The target is an RNA polymerase sigma-70 region 2 domain-containing protein from Sphingobacteriia.

Target sequence: MKEFEKYTDGEVIQKVVKGETKLFEIIIRRYNPFLYKIGRSYNYKHEDTQDLMQDTFIDVFIGLPKFENRSTLKTWIIKIMLNNCYKMQQKWSAKV

Starting nanobody, numbered sequentially along the chain: EVQLVESGGGLVQAGGSLRLSCAASGSISPFYLARWYRQAPGKQRELVASILLDIVIKYVDSVKGRFTISRDNAENTLYLQMNSLKPEDTAVYYCWDLYDLERGDYYWGQGTQVTVSS

Folding the sequences together gives this model.
């Protein structure tokens, strides 16, 4: 079992919020594959999918102190990614 | 009482390069989530680049491939390498650092002028 896989999402959140910010890499590694699949499911190209994933992880990092555990962290991150994907679609529609 | 001090701005010809630096006055700001912004005359301040943990890096489209954000934890310094500069890059450049994630505290630098002549 790899060392970083021993931490629960809740443990990582608490540590990151309290200043152990390097541990946020655990969240990135856990959720990259899920976010990538979401972006590709919207038919975004690889590069646009990566841009959306980057935006999503920055949004998650900033929002961690206000995460209320009303859902799993996974569900919350996916909702942020879906919202970012939706916003990009609206930008494409407005350009026509 | 944290201060961010930018340096490395100046006058440069189009096609030239500059490297901006942003030093934190304290030893406790590691630049985990940090950004460069710029403000051209008569325009609103806009995001140029973000860096999170050297892993998540985002640029505004107009600078992709030309600008590189980076940080040096040992020197507590944030950098912006600007290559292939264009007159449209003329602006005051500001660094920004999220100082305390839990409190949402952040700091702005005082800014450094970059002027690109044709």
């Amino acid at each position: 079992m790899k060392e970083f896989e021993k931490y629960t999402d809740g443990e990582v959140i608490q540590k990151v919020v309290k200043g152990e910010t390097k541990l946020f890499e655990i969240i990135i590694r856990r959720y990259n594959p899920f976010l990538y699949k979401i972006g590709r499911s919207y038919n975004y190209k690889h590069e646009d999918t990566q841009d959306l994933m980057q935006d999503t992880f920055i949004d998650v990092f900033i929002g961690l102190p206000k995460f209320e555990n009303r859902s799993t962290l996974k569900t919350w991150i996916i909702k942020i990614m879906l919202n970012n994907c939706y916003k990009m679609q609206q930008k494409w529609s407005a350009k026509v | 009482e944290v201060q961010l001090v930018e340096s490395g701005g100046g006058l440069v010809q189009a096609g030239g390069s500059l490297r901006l630096s942003c030093a934190a006055s304290g030893s406790i700001s590691p630049f985990y989530l940090a950004r460069w912004y710029r403000q051209a005359p008569g325009k609103q301040r806009e995001l140029v680049a973000s860096i999170l943990l050297d892993i998540v890096i985002k640029y505004v489209d107009s600078v992709k491939g030309r600008f590189t954000i980076s940080r040096d934890n040992a020197e507590n310094t944030l950098y912006l390498q600007m290559n292939s500069l264009k007159p449209e890059d003329t602006a005051v450049y500001y660094c920004w650092d999220l100082y305390d994630l839990e409190r949402g505290d952040y700091y702005w630098g005082q800014g450094t002028q970059v002027t690109v002549s044709s």

All structures and binding effects here are computed estimates, and experiments would be needed to confirm them.

The first step combines S50N in the nanobody's CDR2 with L101T in CDR3. S50 only grazes target I58, while L101 rests against target V16, F61, I62 and P65. The variant is inferior to the starting design by the score, and no reliable pose emerges. Threonine is probably too short and polar to cover that hydrophobic patch, although the asparagine may share the blame.

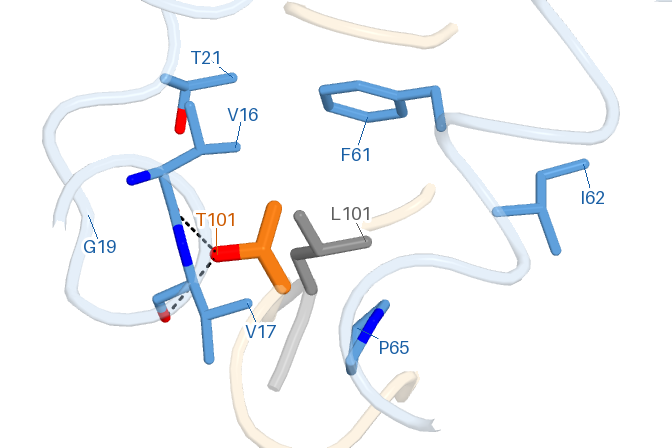
L101T beside target V16, F61, I62 and P65, with the old side chain gray, the new one orange and target residues blue. These views use one predicted model apiece and draw its polar contacts as dashes; the discussion ignores those that don't recur across predictions.

Next come R35F in CDR1 and L52Y in CDR2. R35 lightly brushes target I58 and I62, and L52 sits against target F24, I58 and F61. The pair is expected to give a much weaker binder, with no dependable placement on the target. Tyrosine's rigid ring and hydroxyl may not fit the space that leucine fills, but the two replacements cannot be judged separately.

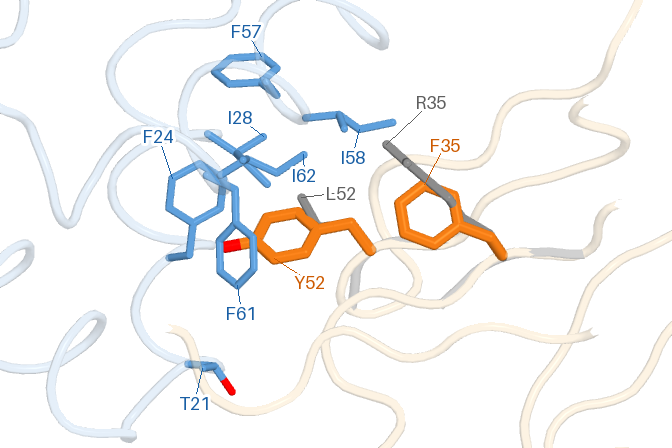
L52Y and R35F laid onto the earlier pose, near target F24, I58, F61 and I62.

L98F enlarges a CDR3 residue that makes only slight contact with target F61. The modelled interaction stays about as strong, so the leucine is kept. F98 lies against target I62, while nanobody L53 loses contact with target K22. The ring seems to be accommodated without net benefit.

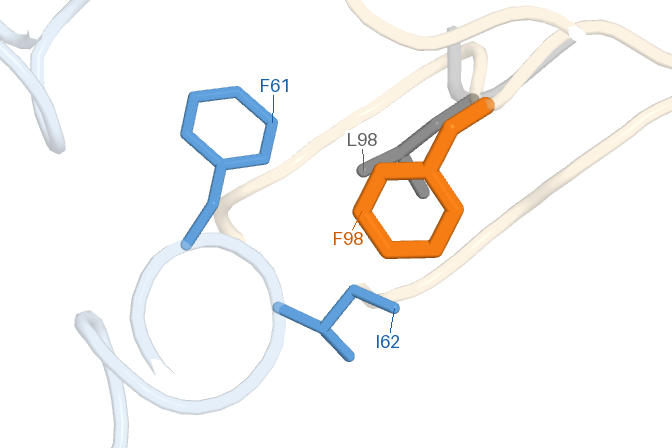
L98F with target F61 and I62.

Y32F removes the hydroxyl from a CDR1 residue resting on target T21, and L52R changes the leucine that meets target F24, I58 and F61. The calculation strongly disfavors the combination and settles on no clear pose. Burying a long, charged arginine among nonpolar side chains is the likelier cause, though Y32F is not tested alone.

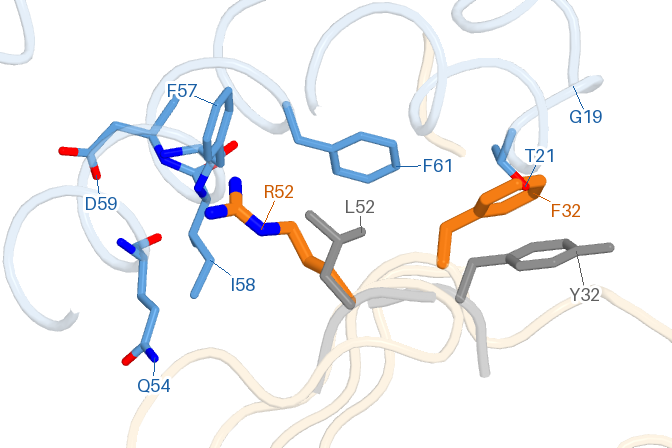
L52R and Y32F laid onto the earlier pose, near target T21, F57, I58 and F61.

The following step pairs L52T, at the same hydrophobic site, with K58Y. Nanobody K58, in CDR2, forms a salt bridge with target D55. This design is far inferior by the score, and its binding mode is uncertain. Threonine offers less nonpolar surface than leucine and tyrosine has no positive charge for the aspartate, so either could be responsible.

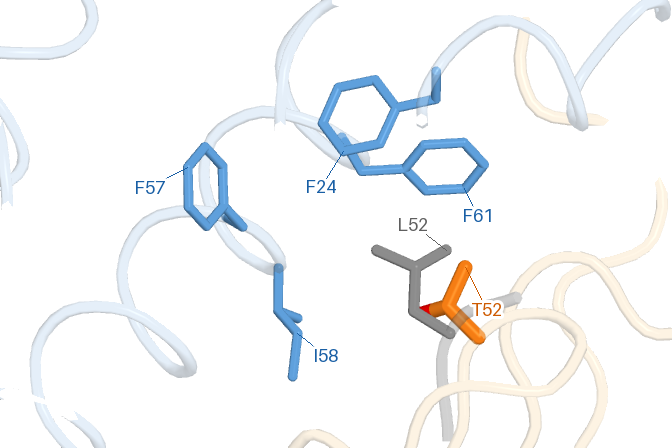
L52T laid onto the earlier pose, facing target F24, F57, I58 and F61.

V56E and I57S alter neighboring CDR2 residues. V56 lies against target Q54 and I58, whereas I57 hardly reaches target Q54. The modelled interaction gets much weaker, and no trustworthy pose is found. Glutamate would bring a negative charge against a hydrophobic side chain and near the target's acidic D51 and D55, which plausibly matters more than the serine.

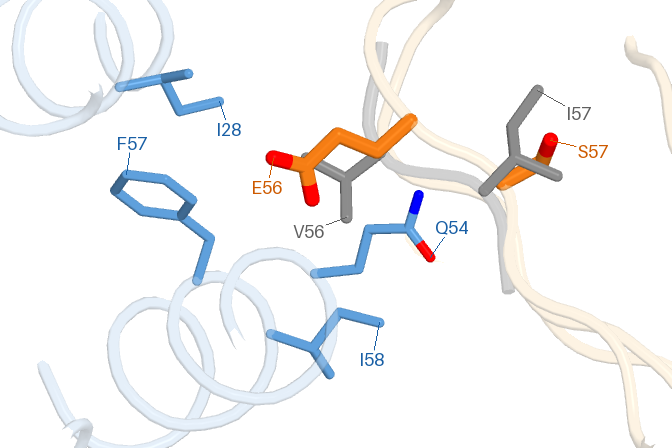
V56E and I57S laid onto the earlier pose, near target I28, Q54, F57 and I58.

L52A, made alone, trims the side chain that touches target F24, I58 and F61 to a methyl group. The nanobody is expected to be a much weaker binder and cannot be placed with confidence. Alanine adds neither charge nor bulk, so the likely cost is the loss of leucine's own hydrophobic packing.

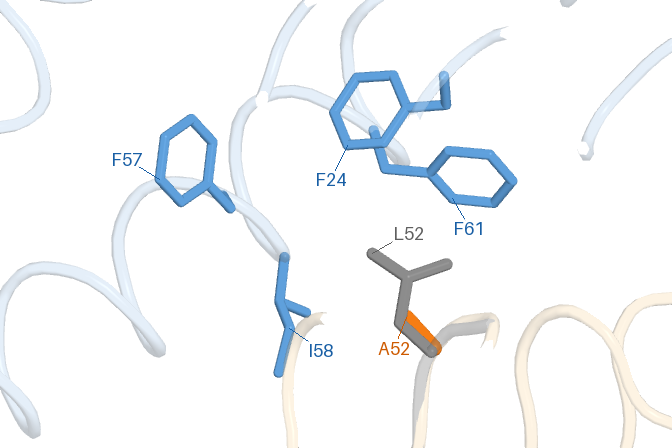
L52A laid onto the earlier pose, opposite target F24, F57, I58 and F61.

Y32L swaps the aromatic residue on target T21 for an aliphatic one, and L52V shortens the leucine at target F24, I58 and F61. The calculation disfavors the pair, again without a reliable pose. Valine is nonpolar but may not reach all of leucine's partners; the contribution of Y32L is unknown.

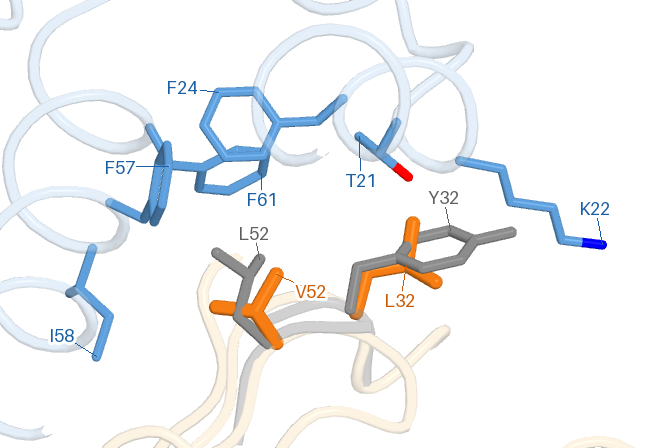
L52V and Y32L laid onto the earlier pose, near target T21, F24, I58 and F61.

K58R changes the CDR2 lysine that pairs with target D55. The variant is superior by the score and becomes the best design so far. R58 forms salt bridges with both D51 and D55 of the target. These aspartates lie one helical turn apart, and arginine's longer reach and broad guanidinium group probably let it span them.

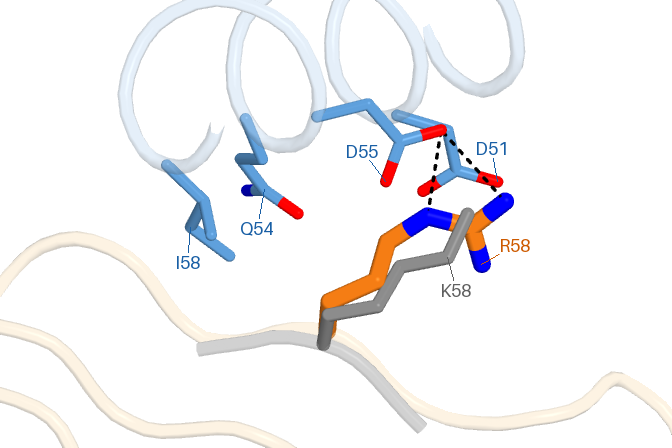
K58R with target D51, Q54, D55 and I58.

With R58 carried forward, the next replacements are L52E and I57T. L52 contacts target F24, I58 and F61, and I57 just skims target Q54. The modelled interaction becomes much weaker than in the best design so far, leaving no convincing pose. A carboxylate is costly to strip of water against nonpolar residues, so L52E is the main suspect.

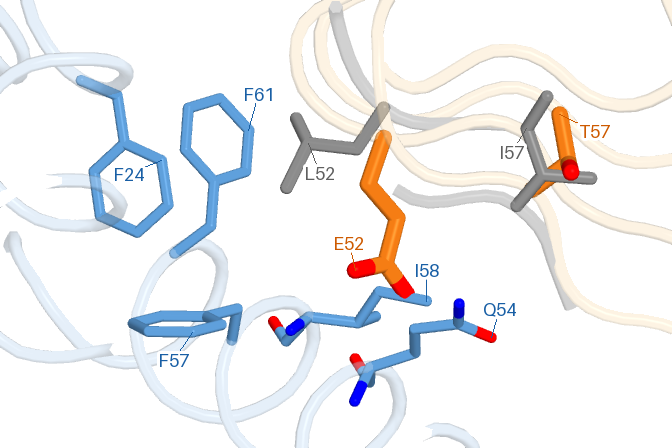
L52E and I57T laid onto the earlier pose, near target F24, Q54, I58 and F61.

R58F puts an aromatic ring in place of the arginine that bridges target D51 and D55. The calculation strongly disfavors it, and the pose is unresolved. Phenylalanine can offer these aspartates neither a positive charge nor a hydrogen bond, which likely explains the drop.

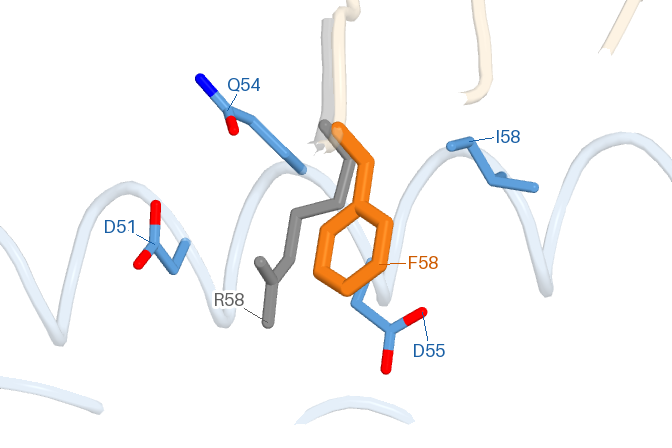
R58F beside target D51, Q54, D55 and I58.

Another step joins I57Q, at the marginal contact with target Q54, to R58N, at the salt bridges with target D51 and D55. The result is expected to be a weaker binder. Q57 still only grazes target Q54, and N58 hydrogen-bonds to target D55. Nanobody D61, in the framework, moves away from the like-charged target D51 and pairs with target K91, while nanobody L33 and L101 lose contact with target I58 and I62, respectively. A neutral hydrogen bond seems only a partial substitute for arginine's charge pairing.

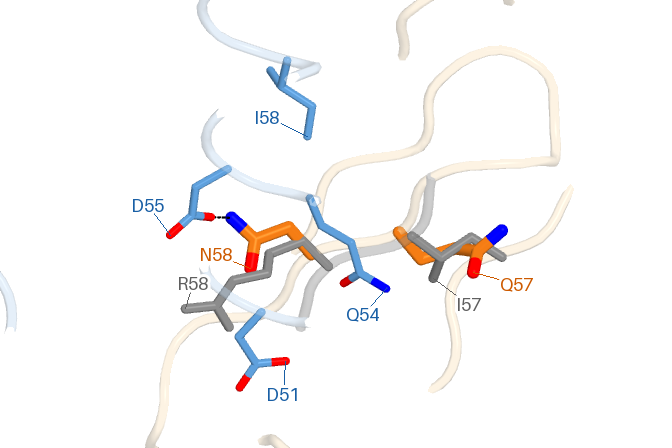
R58N and I57Q with target D51, Q54, D55 and I58.

L53S changes a CDR2 leucine lying on target T21, K22 and F24, and E102F changes a CDR3 glutamate that touches target V17 and forms a salt bridge with target K18. The variant is about level by the score and is not adopted. S53 hydrogen-bonds to target E25, and F102 rests on target V17. Nanobody Y32 gains a hydrogen bond to the backbone of target T21 and contacts with target F24 and F61, while nanobody L33 leaves target I58. The gains and losses appear to cancel.

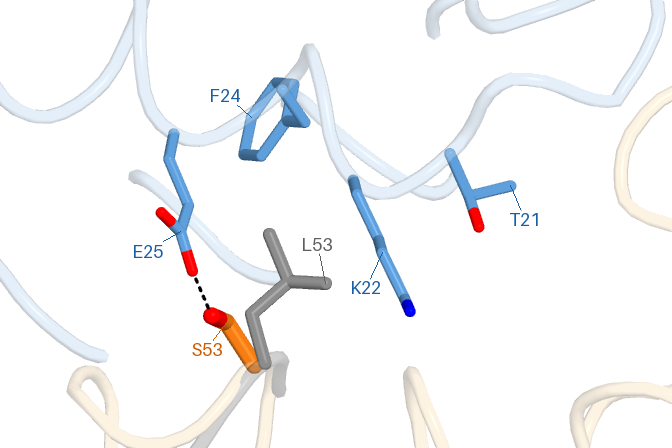
L53S with target T21, K22, F24 and E25.

S29N alters a CDR1 residue with no steady target contact, and E102A removes the glutamate's side-chain reach toward target V17 and K18. The calculation favors this pair, and both replacements enter the best design so far. N29 also makes no lasting contact, A102 only brushes target V17 and P65, and nanobody Y32 loses a contact with target K22. The contacts do not explain the gain, but they suggest that the salt bridge to target K18 is dispensable.

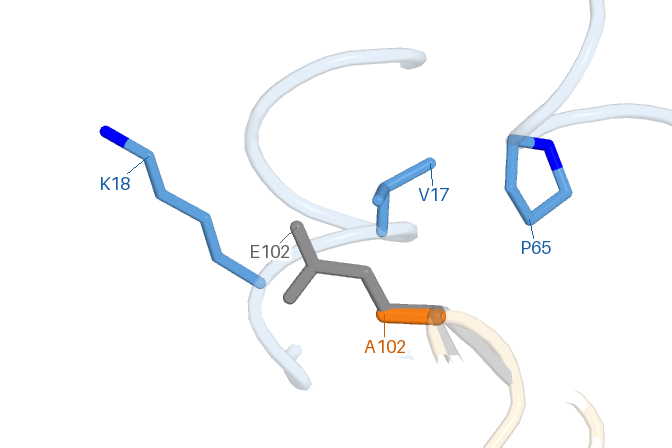
E102A near target V17, K18 and P65.

L52I and I55L exchange leucine and isoleucine at two CDR2 positions. L52 meets target F24, I58 and F61, and I55 lies on target E25 and I28. The modelled interaction gets much weaker. L55 keeps the same partners, but I52 touches only target I58 and F61, and nanobody L53 also loses target F24. Isoleucine branches closer to the backbone, so shape at position 52 probably matters as well as hydrophobicity, though I55L may contribute.

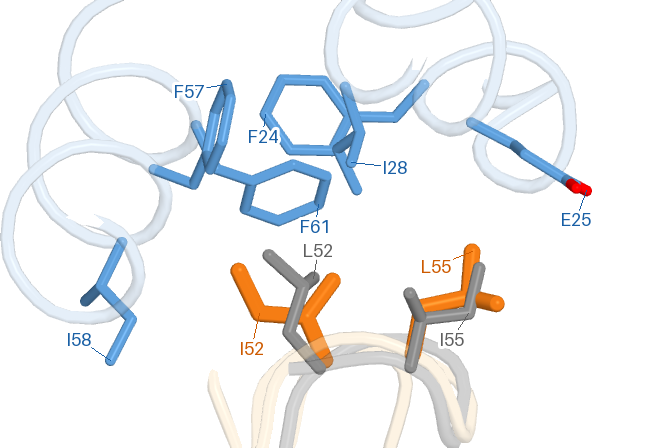
L52I and I55L with target F24, E25, I28, I58 and F61.

S50T and I57R replace two CDR2 residues in faint contact with target I58 and Q54, respectively. The design is expected to be a stronger binder and takes over as the best design so far. T50 now sits firmly against target I58, R57 still scarcely meets target Q54, and nanobody L53 loses target K22. Threonine's extra methyl may fill a small gap, and arginine may suit the nearby acidic surface despite forming no salt bridge. Neither can be credited alone.

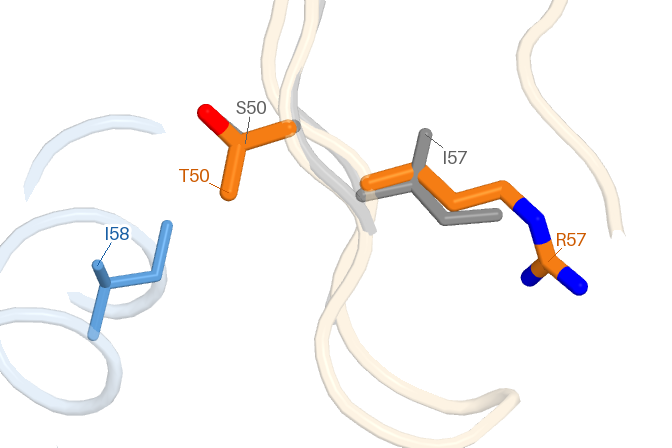
S50T and I57R with target I58.

L33M changes a CDR1 leucine resting on target F61 and I62, and L53V shortens the residue on target T21 and F24. The modelled interaction is essentially unchanged, and neither replacement is kept. M33 retains both partners, V53 keeps only target T21, and nanobody L98 settles against target F61. These positions seem to allow modest changes among nonpolar side chains.

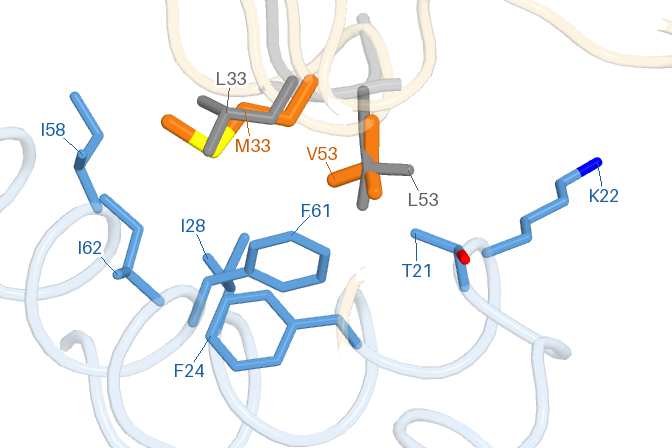
L53V and L33M with target T21, F24, F61 and I62.

The best design overall carries S29N, S50T, I57R, K58R and E102A. It is far superior to the starting nanobody by the score, and its interface is predicted with confidence.

Final sequence: EVQLVESGGGLVQAGGSLRLSCAASGSINPFYLARWYRQAPGKQRELVATILLDIVRRYVDSVKGRFTISRDNAENTLYLQMNSLKPEDTAVYYCWDLYDLARGDYYWGQGTQVTVSS

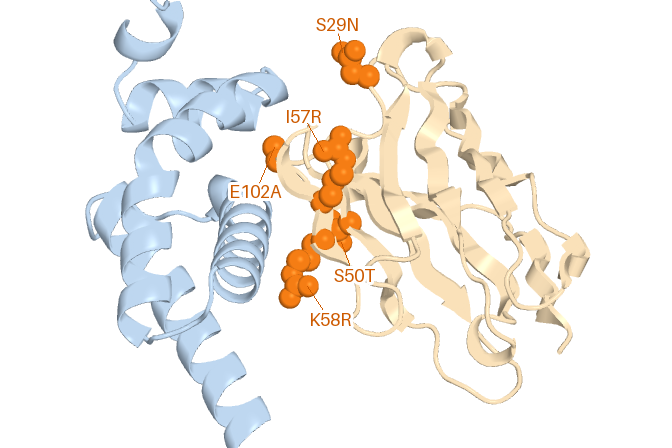
The whole final complex, with the target pale blue, the nanobody pale orange and the side chains that differ from the start as orange spheres.

Against this target, the predictions favor close nonpolar packing on the helical surface formed by F24, I58, F61 and I62. Nanobody L52 is central, and every variant that changes it is disfavored, whether the new side chain is smaller, aromatic, charged or differently branched. Around it, the favored design places T50 and V56 on target I58, L33 and L101 on target F61 and I62, I55 on target E25 and I28, and Y32 and L53 on target T21. Variants with polar T101 or acidic E56 are disfavored, although each carries a second replacement.

The predictions also favor positive charge facing target D51 and D55. Arginine at nanobody position 58 reaches both and is preferred to lysine, while variants with an aromatic or neutral residue there fare worse. Framework K64 and D61 add salt bridges to target D51 and K91, respectively. Nanobody positions 33, 53, 98 and 102 appear more forgiving, and a salt bridge to target K18 seems unnecessary. The calculation thus favors keeping leucine at 52 and arginine at 58, avoiding charge on the hydrophobic patch, and making further changes around its rim.